Nanobody design against a BLUF domain-containing protein

The target is a BLUF domain-containing protein from Pirellulaceae.

Target sequence: MGQNNLENQLSRLIYCSETIKPLPMDGFMHIRRTTRDNNELNDITGLLAYGEGRFLQILEGSRDIVSETYARILDDPLHHSCCLIQFTSCSERFFDGWTMRHLTVQQDTLEQIGFFERFQPQLWSADRCLSFALKYSVWTGKNEADAHSALTAV

Starting nanobody, numbered sequentially along the chain: QVQLQESGGGLVQAGGSLRLSCAASGTIGSILTMGWYRQAPGKQREWVAGIFPDGSTSYADFVKGRFTISRDNAKNTVFLQMNSLKPEDTAVYYCNRMLPRRGRTYDPWGKGTQVTVSS

Co-folded model of the target and the binder:
Amino acid sequence: MGQNNLENQLSRLIYCSETIKPLPMDGFMHIRRTTRDNNELNDITGLLAYGEGRFLQILEGSRDIVSETYARILDDPLHHSCCLIQFTSCSERFFDGWTMRHLTVQQDTLEQIGFFERFQPQLWSADRCLSFALKYSVWTGKNEADAHSALTAV
Amino acid sequence: QVQLQESGGGLVQAGGSLRLSCAASGTIGSILTMGWYRQAPGKQREWVAGIFPDGSTSYADFVKGRFTISRDNAKNTVFLQMNSLKPEDTAVYYCNRMLPRRGRTYDPWGKGTQVTVSS
């Protein structure tokens, strides 16, 4: 099977949005399940963070599939005030092996990984969003050193 | 897959300084998320410092302000400036990417660079 020209470009998309407040547990669990199922089918990896009534999501995959996925997100009534932070080609996945990493953001944890502001991804640069995602997704306790050591364990 | 080459280690007296380098090559690699690790004989490898896409850094508690991680994107290189070295800093130092992993997704370790701190 040859490659499709539009599907060759690995891309990363970062967006944030606001949710209906308060988000019902059923709504969040539904988002988690449908996001995971769609991403496995379409070879998308990434992270979905929720906190302070806001989502931050990172999507990695072929350009056309990521574009279509974001269009569906824009149509989803659980999201509003969507803000595209970055959409760019990339040479590698940061979240390889994760169909979608899901996080619930807690202020204490945010501060322990060096983010002393509230969870307000609409005010963050793309690089800040990536730093948040990388630090938060591997944190397993109160000591960042232990979390990063666990990243390299077999 | 990223190939990593550590250098800059050596023998130094307590209180001295060294600057380690970590050159990334092999693939069009990203050094956006890189860490330094160390392993003393008979001990497990432990994380020392990390640098992230926004330029922010973090350090293990034992560093206590003595080490500084930095990077030069143009040279695809990450550095560890080590000051006020102590004998307990004696170890082989390695760099690697700090990416979330699942299954067999870790990058291979380089050979490392030996740091030996004498009294």
């Amino acid at each position: 099977m040859g490659q499709n020209n539009l599907e060759n470009q690995l891309s990363r998309l970062i967006y944030c949005s606001e949710t209906i407040k308060p988000l019902p547990m059923d709504g969040f669990m539904h988002i988690r399940r449908t996001t995971r199922d769609n991403n496995e089918l379409n070879d998308i990896t990434g992270l979905l963070a929720y906190g302070e009534g806001r989502f931050l999501q990172i999507l990695e995959g072929s350009r056309d599939i990521v574009s279509e996925t974001y269009a569906r997100i824009l149509d989803d009534p659980l999201h509003h005030s969507c803000c595209l932070i970055q959409f760019t080609s990339c040479s590698e996945r940061f979240f390889d092996g994760w169909t979608m990493r899901h996080l619930t953001v807690q202020q204490d944890t945010l501060e322990q990984i060096g983010f002393f502001e509230r969870f307000q991804p609409q005010l963050w640069s793309a690089d800040r969003c990536l730093s948040f995602a990388l630090k938060y997704s591997v944190w397993t306790g109160k000591n960042e050193a232990d979390a990063h050591s666990a990243l390299t364990a077999v | 897959q990223v190939q990593l080459q550590e250098s800059g280690g050596g023998l130094v007296q307590a209180g001295g300084s060294l600057r380690l380098s970590c050159a990334a090559s092999g693939t069009i690699g990203s050094i956006l998320t890189m860490g330094w690790y160390r392993q003393a004989p008979g001990k497990q490898r432990e994380w020392v410092a990390g640098i992230f896409p926004d330029g922010s850094t973090s350090y293990a508690d034992f560093v206590k302000g003595r080490f500084t991680i930095s990077r030069d994107n143009a040279k695809n290189t990450v550095f560890l400036q080590m000051n006020s070295l102590k004998p307990e800093d004696t170890a082989v130092y390695y760099c690697n990417r700090m990416l979330p992993r699942r299954g067999r997704t870790y990058d291979p370790w380089g050979k490392g660079t030996q740091v030996t701190v004498s009294s």

All structures and binding effects described here are computed predictions, not measurements.

Q: The nanobody's Leu99, in CDR3, rests against the target's Phe94. What does Leu99Val do?

A: It is computed to be strongly unfavorable, so the starting design remains the current lead. Valine only grazes the target's Phe94, Ala150 and Leu151, and the pose shifts. The shorter side chain probably lacks the reach to cover the Phe94 ring.

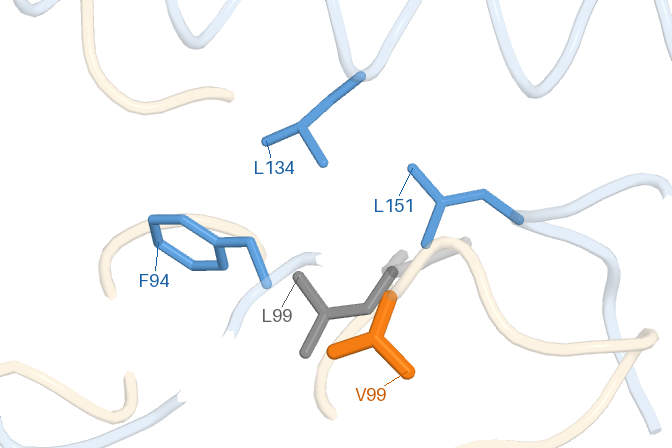
Leu99Val near the target's Phe94, Leu134 and Leu151, with the old side chain gray, the new one orange and target residues blue. Dashes in these pictures mark polar contacts in a single prediction; only those that persist from model to model count as bonds in the text.

Q: The binder's Asp54 forms a salt bridge with the target's Arg128 and hydrogen bonds with Ser131. Binder residues Arg97, Met98 and Leu99 meet the target's Glu92, His148 and Phe94, respectively. How does a variant with Asp54Glu, Arg97Tyr, Met98Phe and Leu99Phe fare?

A: It is far less likely to bind, by the model, which finds no reliable placement for it. Disturbing both salt bridges may contribute, but the replacements cannot be judged separately.

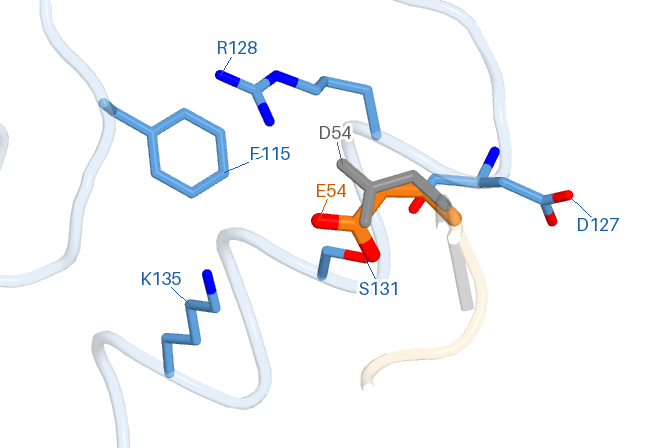
Asp54Glu, laid onto the earlier pose, near the target's Asp127, Arg128, Ser131 and Lys135.

Q: The binder's Leu32 touches the target's Phe94, and its Ser58 hydrogen bonds to the target's Glu144. Its Thr57 and Thr105 just brush the target's Lys135 and Asp96. What comes of Leu32Phe, Thr57Phe, Ser58Gly and Thr105Tyr?

A: The combination is computed to be favorable and becomes the current lead. Tyr105 lies against the target's Asp96 and Gly97, Phe57 still only brushes Lys135, and Phe32 and Gly58 make no lasting contact. The pose moves, bringing the binder's Trp47, Asp61 and Pro100 to the target's Val138, Lys142 and Phe94. The broad tyrosine ring may help, but so may the repositioning, and no single replacement can claim the gain.

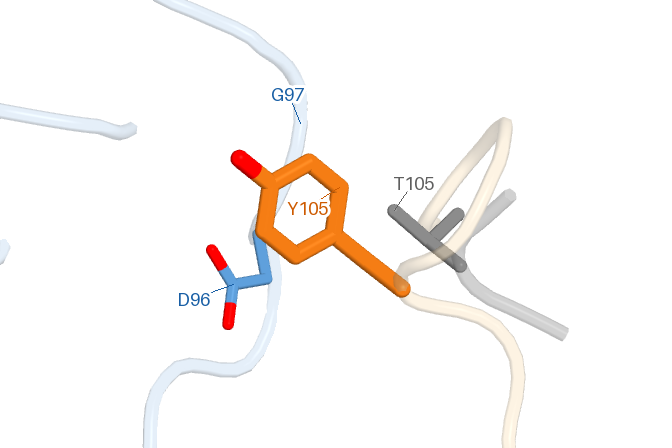
Thr105Tyr beside the target's Asp96 and Gly97.

Q: In CDR2, Phe52 and Pro53 cover the target helix around Ser131 and Leu134. In CDR3, Arg97 pairs with the target's Glu92, and Tyr105 meets its Asp96 and Gly97. What about Phe52Asn, Pro53Ser, Arg97Lys and Tyr105Gly?

A: By the model, this variant is much less likely to bind, and its position on the target is uncertain. Three rings give way to small or polar residues, which plausibly removes too much packing surface.

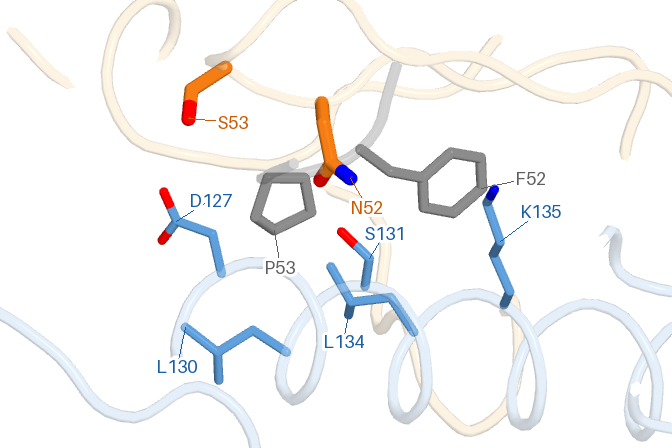
Phe52Asn and Pro53Ser, laid onto the earlier pose, near the target's Leu130, Ser131, Leu134 and Lys135.

Q: The binder's Phe52 sits against the target's Ser131, Leu134 and Lys135. What happens with Phe52Asp alone?

A: The replacement is computed to be highly unfavorable. Aspartate does form a salt bridge with the target's Lys135 and a hydrogen bond to its Trp139, but the pose shifts, and the binder's Pro53 leaves the target's Leu130 and Ser131. A new charge pair apparently cannot make up for a ring covering the greasy face of this helix.

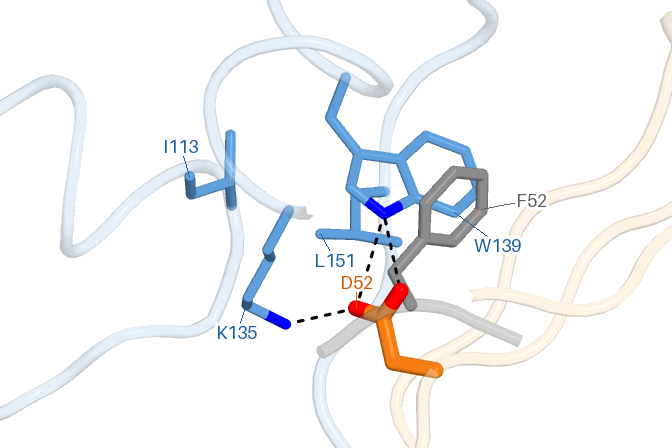
Phe52Asp, with the old binder laid onto the new pose, near the target's Lys135 and Trp139.

Q: The binder's Arg101, in CDR3, forms a salt bridge with the target's Glu92, hydrogen bonds to the backbone of Arg93 and touches Asp96. How does Arg101Phe fare?

A: This variant is more likely to bind, by the model, and takes over as the current lead. The ring settles among the target's Leu47, Phe95, Arg101, Leu103 and Ser137, while its backbone hydrogen bonds to Ser137. As the pose adjusts, the binder's Ile31 and Met98 gain the target's Leu130 and Leu134, and its Asp61 loses the salt bridge to Lys142. Burying a ring in this largely hydrophobic pocket seems to be worth more than the polar contacts given up.

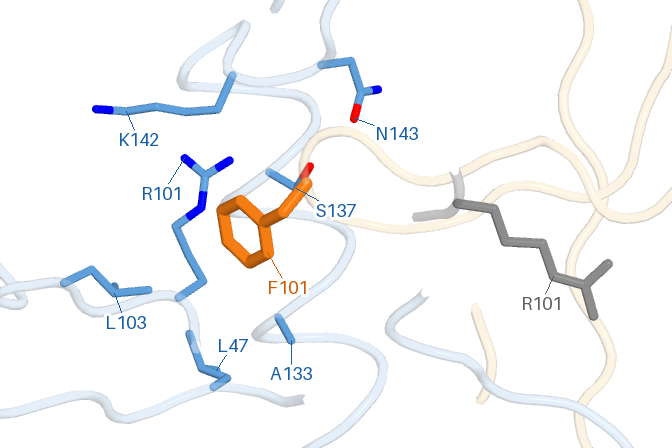
Arg101Phe, with the old binder laid onto the new pose, near the target's Leu47, Arg101, Leu103 and Ser137.

Q: Tyr59, in CDR2, has no lasting contact with the target. What is the effect of Tyr59Ala?

A: It is computed to be very unfavorable, leaving no dependable binding pose. The contacts do not explain this. The tyrosine may support the nanobody's own structure around CDR2.

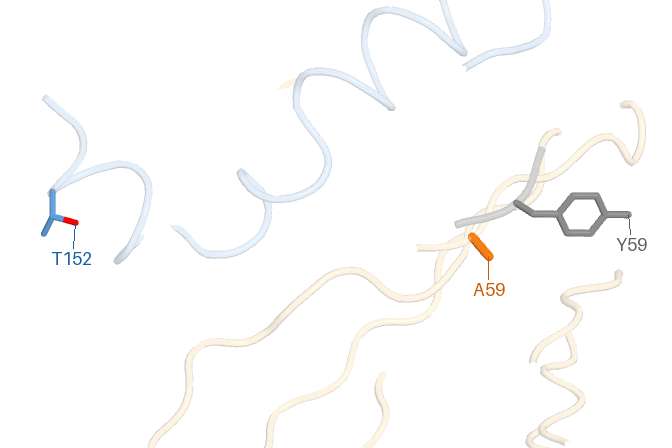
Tyr59Ala, shown with the target's Thr152.

Q: Ile31, in CDR1, leans on the target's Phe94 and Leu130. Where does Ile31Glu lead?

A: To a variant far less likely to bind, by the model. The pose shifts, and glutamate only skims the target's Arg12, Cys90, Glu92 and Phe94. A charged group is probably a poor partner for the two hydrophobic residues that isoleucine covered, and the nearby Glu92 may repel it.

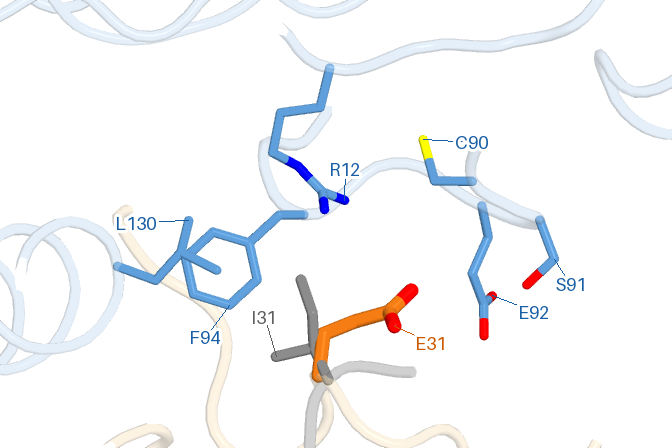
Ile31Glu near the target's Arg12, Glu92, Phe94 and Leu130.

Q: Besides Ile31 on the target's Phe94 and Leu130, the binder has Pro53 on Leu130 and Ser131, Arg97 paired with Glu92, and Arg102 grazing Asp96. What do Ile31Tyr, Pro53Asn, Arg97Asn and Arg102Asn do together?

A: They are computed to be strongly unfavorable, and the model cannot place the binder with confidence. Asparagine offers neither proline's rigidity nor arginine's charge, though which loss matters most is unclear.

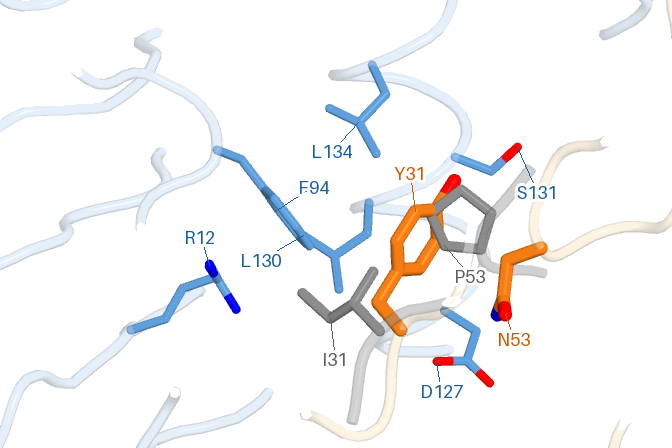
Ile31Tyr and Pro53Asn near the target's Phe94, Leu130 and Ser131.

Q: The binder's Phe52 now covers the target's Leu134 and Lys135, and its Phe101 fills the pocket. Its Phe57 and Arg104 lightly touch the target's Lys135 and Asp96. What follows from Phe52Leu, Phe57Tyr, Phe101Tyr and Arg104Asn?

A: Binding becomes much less likely, by the model, and no clear pose emerges. The pocket may have no room or partner for a tyrosine hydroxyl, but the other replacements could equally be responsible.

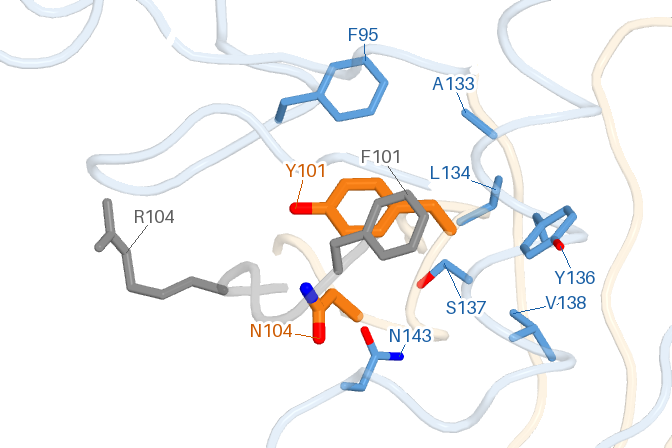
Phe101Tyr and Arg104Asn, laid onto the earlier pose, near the target's Phe95, Leu134 and Ser137.

Q: The binder's Thr33, Met98 and Pro100 all touch the target's Leu134. Thr33 and Pro100 also reach its Phe94, and Pro100 its Phe95, while the binder's Gly58 has no steady partner. How do Thr33Ala, Gly58Ser, Met98Phe and Pro100Val fare?

A: The set is computed to be very unfavorable. Ala33 and Phe98 keep only glancing contacts, Ser58 finds no partner, and Val100 moves to the target's Ser137. In the shifted pose, the binder's Ile31 loses its packing and Phe101 its backbone hydrogen bond. The close fit around the target's Phe94 and Leu134 appears to loosen.

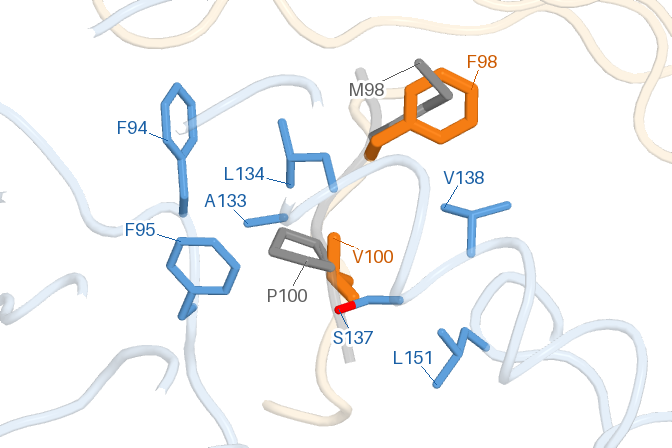
Pro100Val and Met98Phe near the target's Phe94, Phe95, Leu134 and Ser137.

Q: The binder's Phe52 and Asp54 hold the target helix from Asp127 to Lys135, its Tyr59 makes no lasting contact, and its Arg102 grazes the target's Asp96. What about Phe52Pro, Asp54Gly, Tyr59Asp and Arg102Tyr?

A: The model rates this variant far less likely to bind and gives it no trustworthy pose. It gives up a ring, a salt bridge and the tyrosine whose removal was already costly alone, so several causes are plausible.

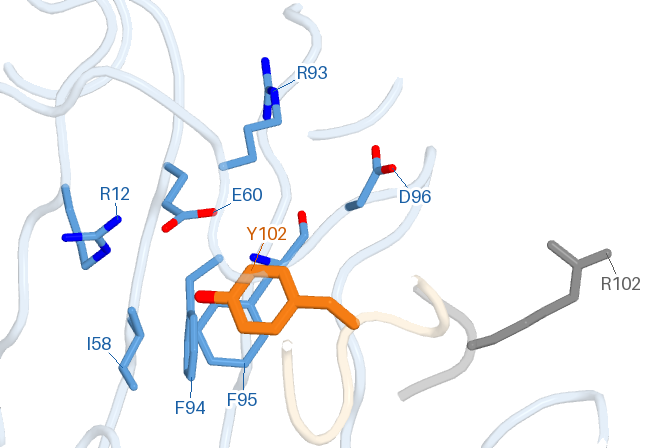
Arg102Tyr, laid onto the earlier pose, near the target's Arg93, Phe94, Phe95 and Asp96.

Q: The binder's Asp54 touches the target's Asp127, pairs with Arg128 and hydrogen bonds to Ser131 through both side chain and backbone. What does Asp54Glu do by itself?

A: It is computed to be strongly unfavorable. Glutamate keeps the backbone hydrogen bond but loses the side-chain one, and its salt bridge goes to the target's Lys135 instead of Arg128 as the pose shifts. The charge is unchanged, so the extra carbon probably carries the carboxylate past the spot where it can serve both Arg128 and Ser131.

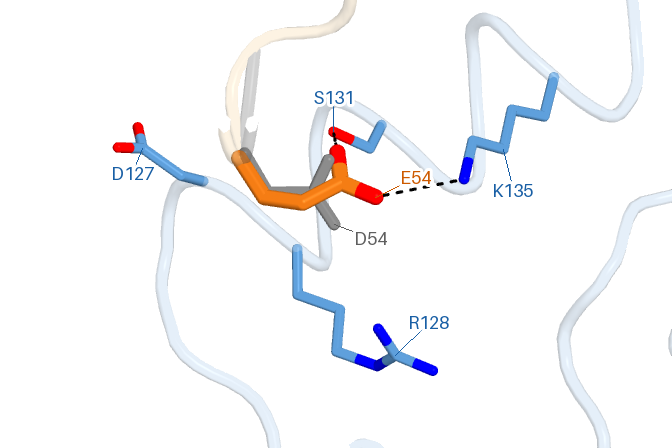
Asp54Glu near the target's Asp127, Arg128, Ser131 and Lys135.

Q: The binder's Phe52 lies on the target's Leu134 and Lys135, and its Asp54 engages Arg128 and Ser131. Its Phe57 and Arg102 skim the target's Lys135 and Asp96. What results from Phe52Leu, Asp54Tyr, Phe57Met and Arg102Val?

A: A variant much less likely to bind, by the model, with no settled pose. Tyrosine cannot form the salt bridge to the target's Arg128, which is one possible cause.

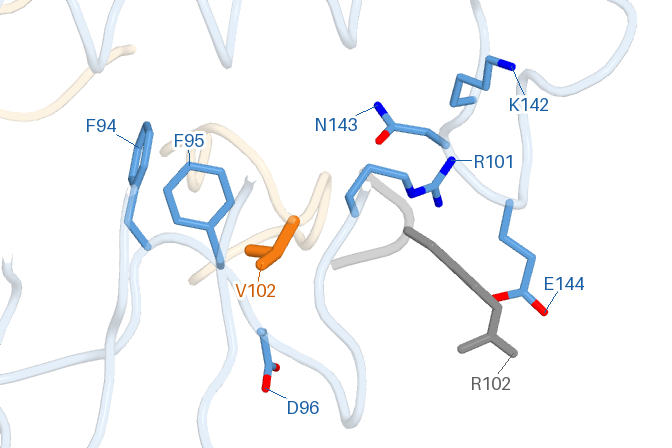
Arg102Val, laid onto the earlier pose, near the target's Phe94, Phe95 and Asp96.

Q: The binder's Pro53 meets the target's Leu130 and Ser131, Phe57 brushes Lys135, Leu99 rests on Phe94, and Phe101 occupies the pocket. How do Pro53Leu, Phe57Thr, Leu99Tyr and Phe101Arg fare?

A: Together they are computed to be highly unfavorable, with no reliable placement. Restoring arginine at position 101 undoes an earlier gain, but earlier leads docked with that arginine, so the other replacements probably contribute.

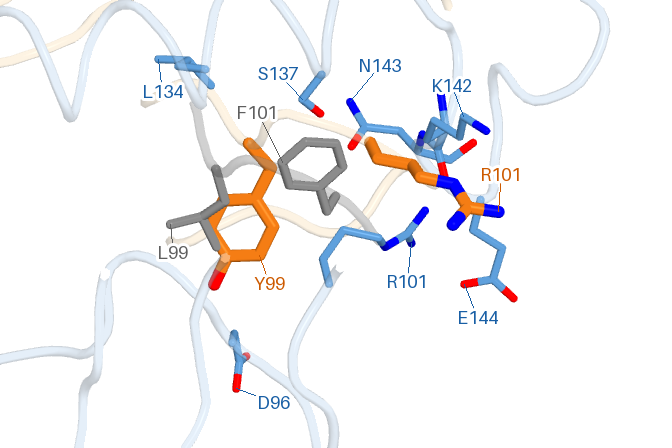
Phe101Arg and Leu99Tyr, laid onto the earlier pose, near the target's Asp96, Arg101, Leu134 and Ser137.

Q: The binder's Thr33 touches the target's Phe94 and Leu134, Leu99 touches Phe94, Phe101 sits in the pocket, and Tyr106 has no steady partner. What comes of Thr33Val, Leu99Tyr, Phe101Leu and Tyr106Gln?

A: The variant is less likely to bind, by the model. In a shifted pose, Val33 keeps the target's Leu134, Tyr99 keeps Phe94, and Gln106 stays free. Leu101 retains only Phe95 among the pocket residues, suggesting that leucine fills the site less well, though this variant does not isolate it.

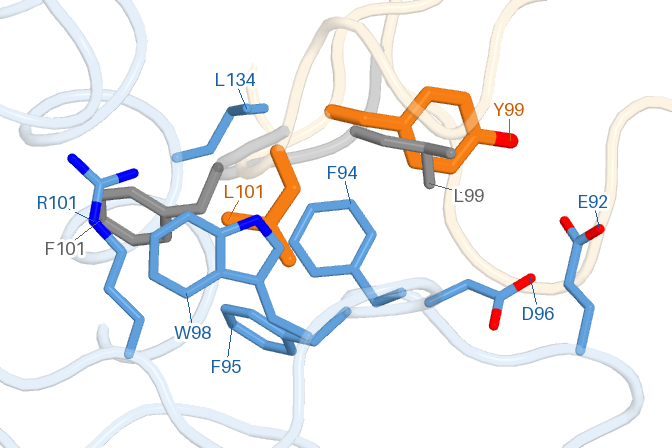
Phe101Leu and Leu99Tyr near the target's Phe94, Phe95, Arg101 and Leu134.

Q: The binder's Pro53 lies on the target's Leu130 and Ser131, Met98 on Leu134, Pro100 on Phe94, Phe95 and Leu134, and Phe101 in the pocket. What happens with Pro53Phe, Met98Trp, Pro100Leu and Phe101Arg?

A: This combination is computed to be very unfavorable, and its pose is unresolved. Losing both prolines may loosen the loops, on top of added bulk and the removal of the pocket ring.

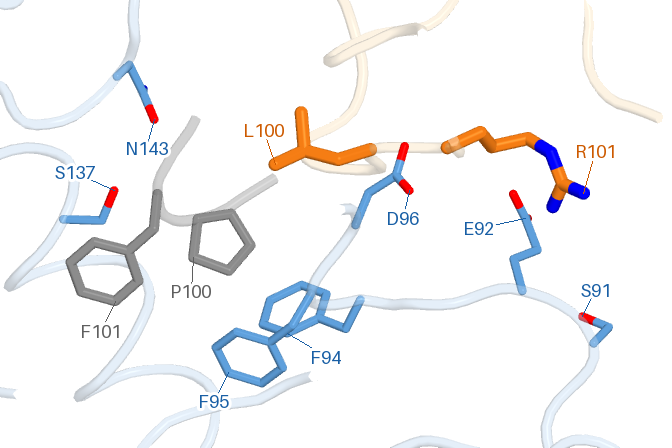
Phe101Arg and Pro100Leu, laid onto the earlier pose, near the target's Glu92, Phe94, Phe95 and Ser137.

Q: The binder's Met98 rests against the target's Leu134. What does Met98Trp do alone?

A: It leaves the nanobody far less likely to bind, by the model, and without a convincing pose. A rigid indole may not fit where a slender, flexible methionine does. The two variants with phenylalanine here also fared poorly, although both had other replacements.

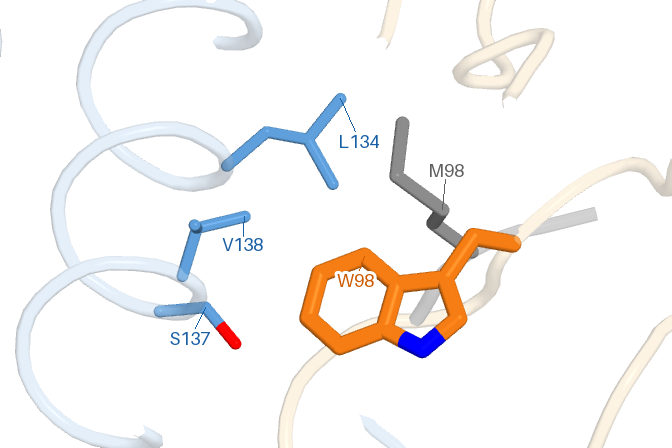
Met98Trp near the target's Leu134, Ser137 and Val138.

The best design overall carries Leu32Phe, Thr57Phe, Ser58Gly, Thr105Tyr and Arg101Phe. It is far more likely to bind than the starting nanobody, by the model, and its interface is predicted with confidence.

Final sequence: QVQLQESGGGLVQAGGSLRLSCAASGTIGSIFTMGWYRQAPGKQREWVAGIFPDGSFGYADFVKGRFTISRDNAKNTVFLQMNSLKPEDTAVYYCNRMLPFRGRYYDPWGKGTQVTVSS

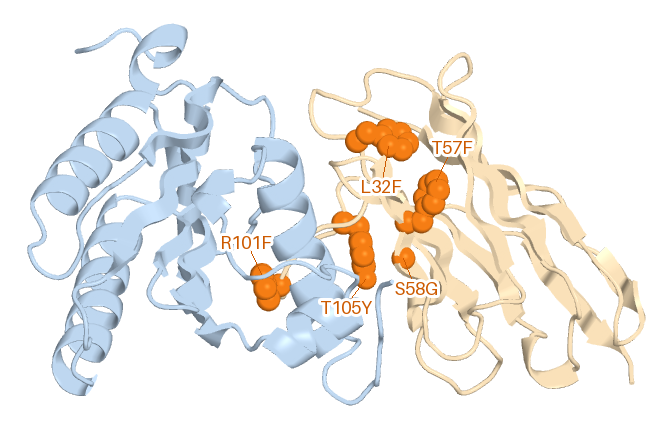
The final complex, with the target pale blue, the binder pale orange and the side chains that differ from the start as orange spheres.

The predictions favor a binder that covers the target's hydrophobic surface closely. Phenylalanine at binder position 101 fills the pocket by the target's Leu47, Phe95 and Leu103, and is the only replacement shown to help on its own. The binder's Ile31, Thr33, Met98, Leu99 and Pro100 cover the target's Phe94, Leu130 and Leu134, with modest, mostly nonpolar side chains.

Along the target helix, the predictions favor an aromatic ring at binder position 52, Pro53 beside it, and the short aspartate at 54 for the target's Arg128 and Ser131. The binder's Ser56 and Arg97 add polar links to the target's Lys135 and Glu92, and its Trp47 meets Val138, though none of these was tested alone.

The changes to avoid, by the model, are negative charge at binder positions 31 or 52, a longer acid at 54, a bulky ring at 98, a shorter side chain at 99, and removal of the ring of Tyr59, even though it makes no steady contact with the target.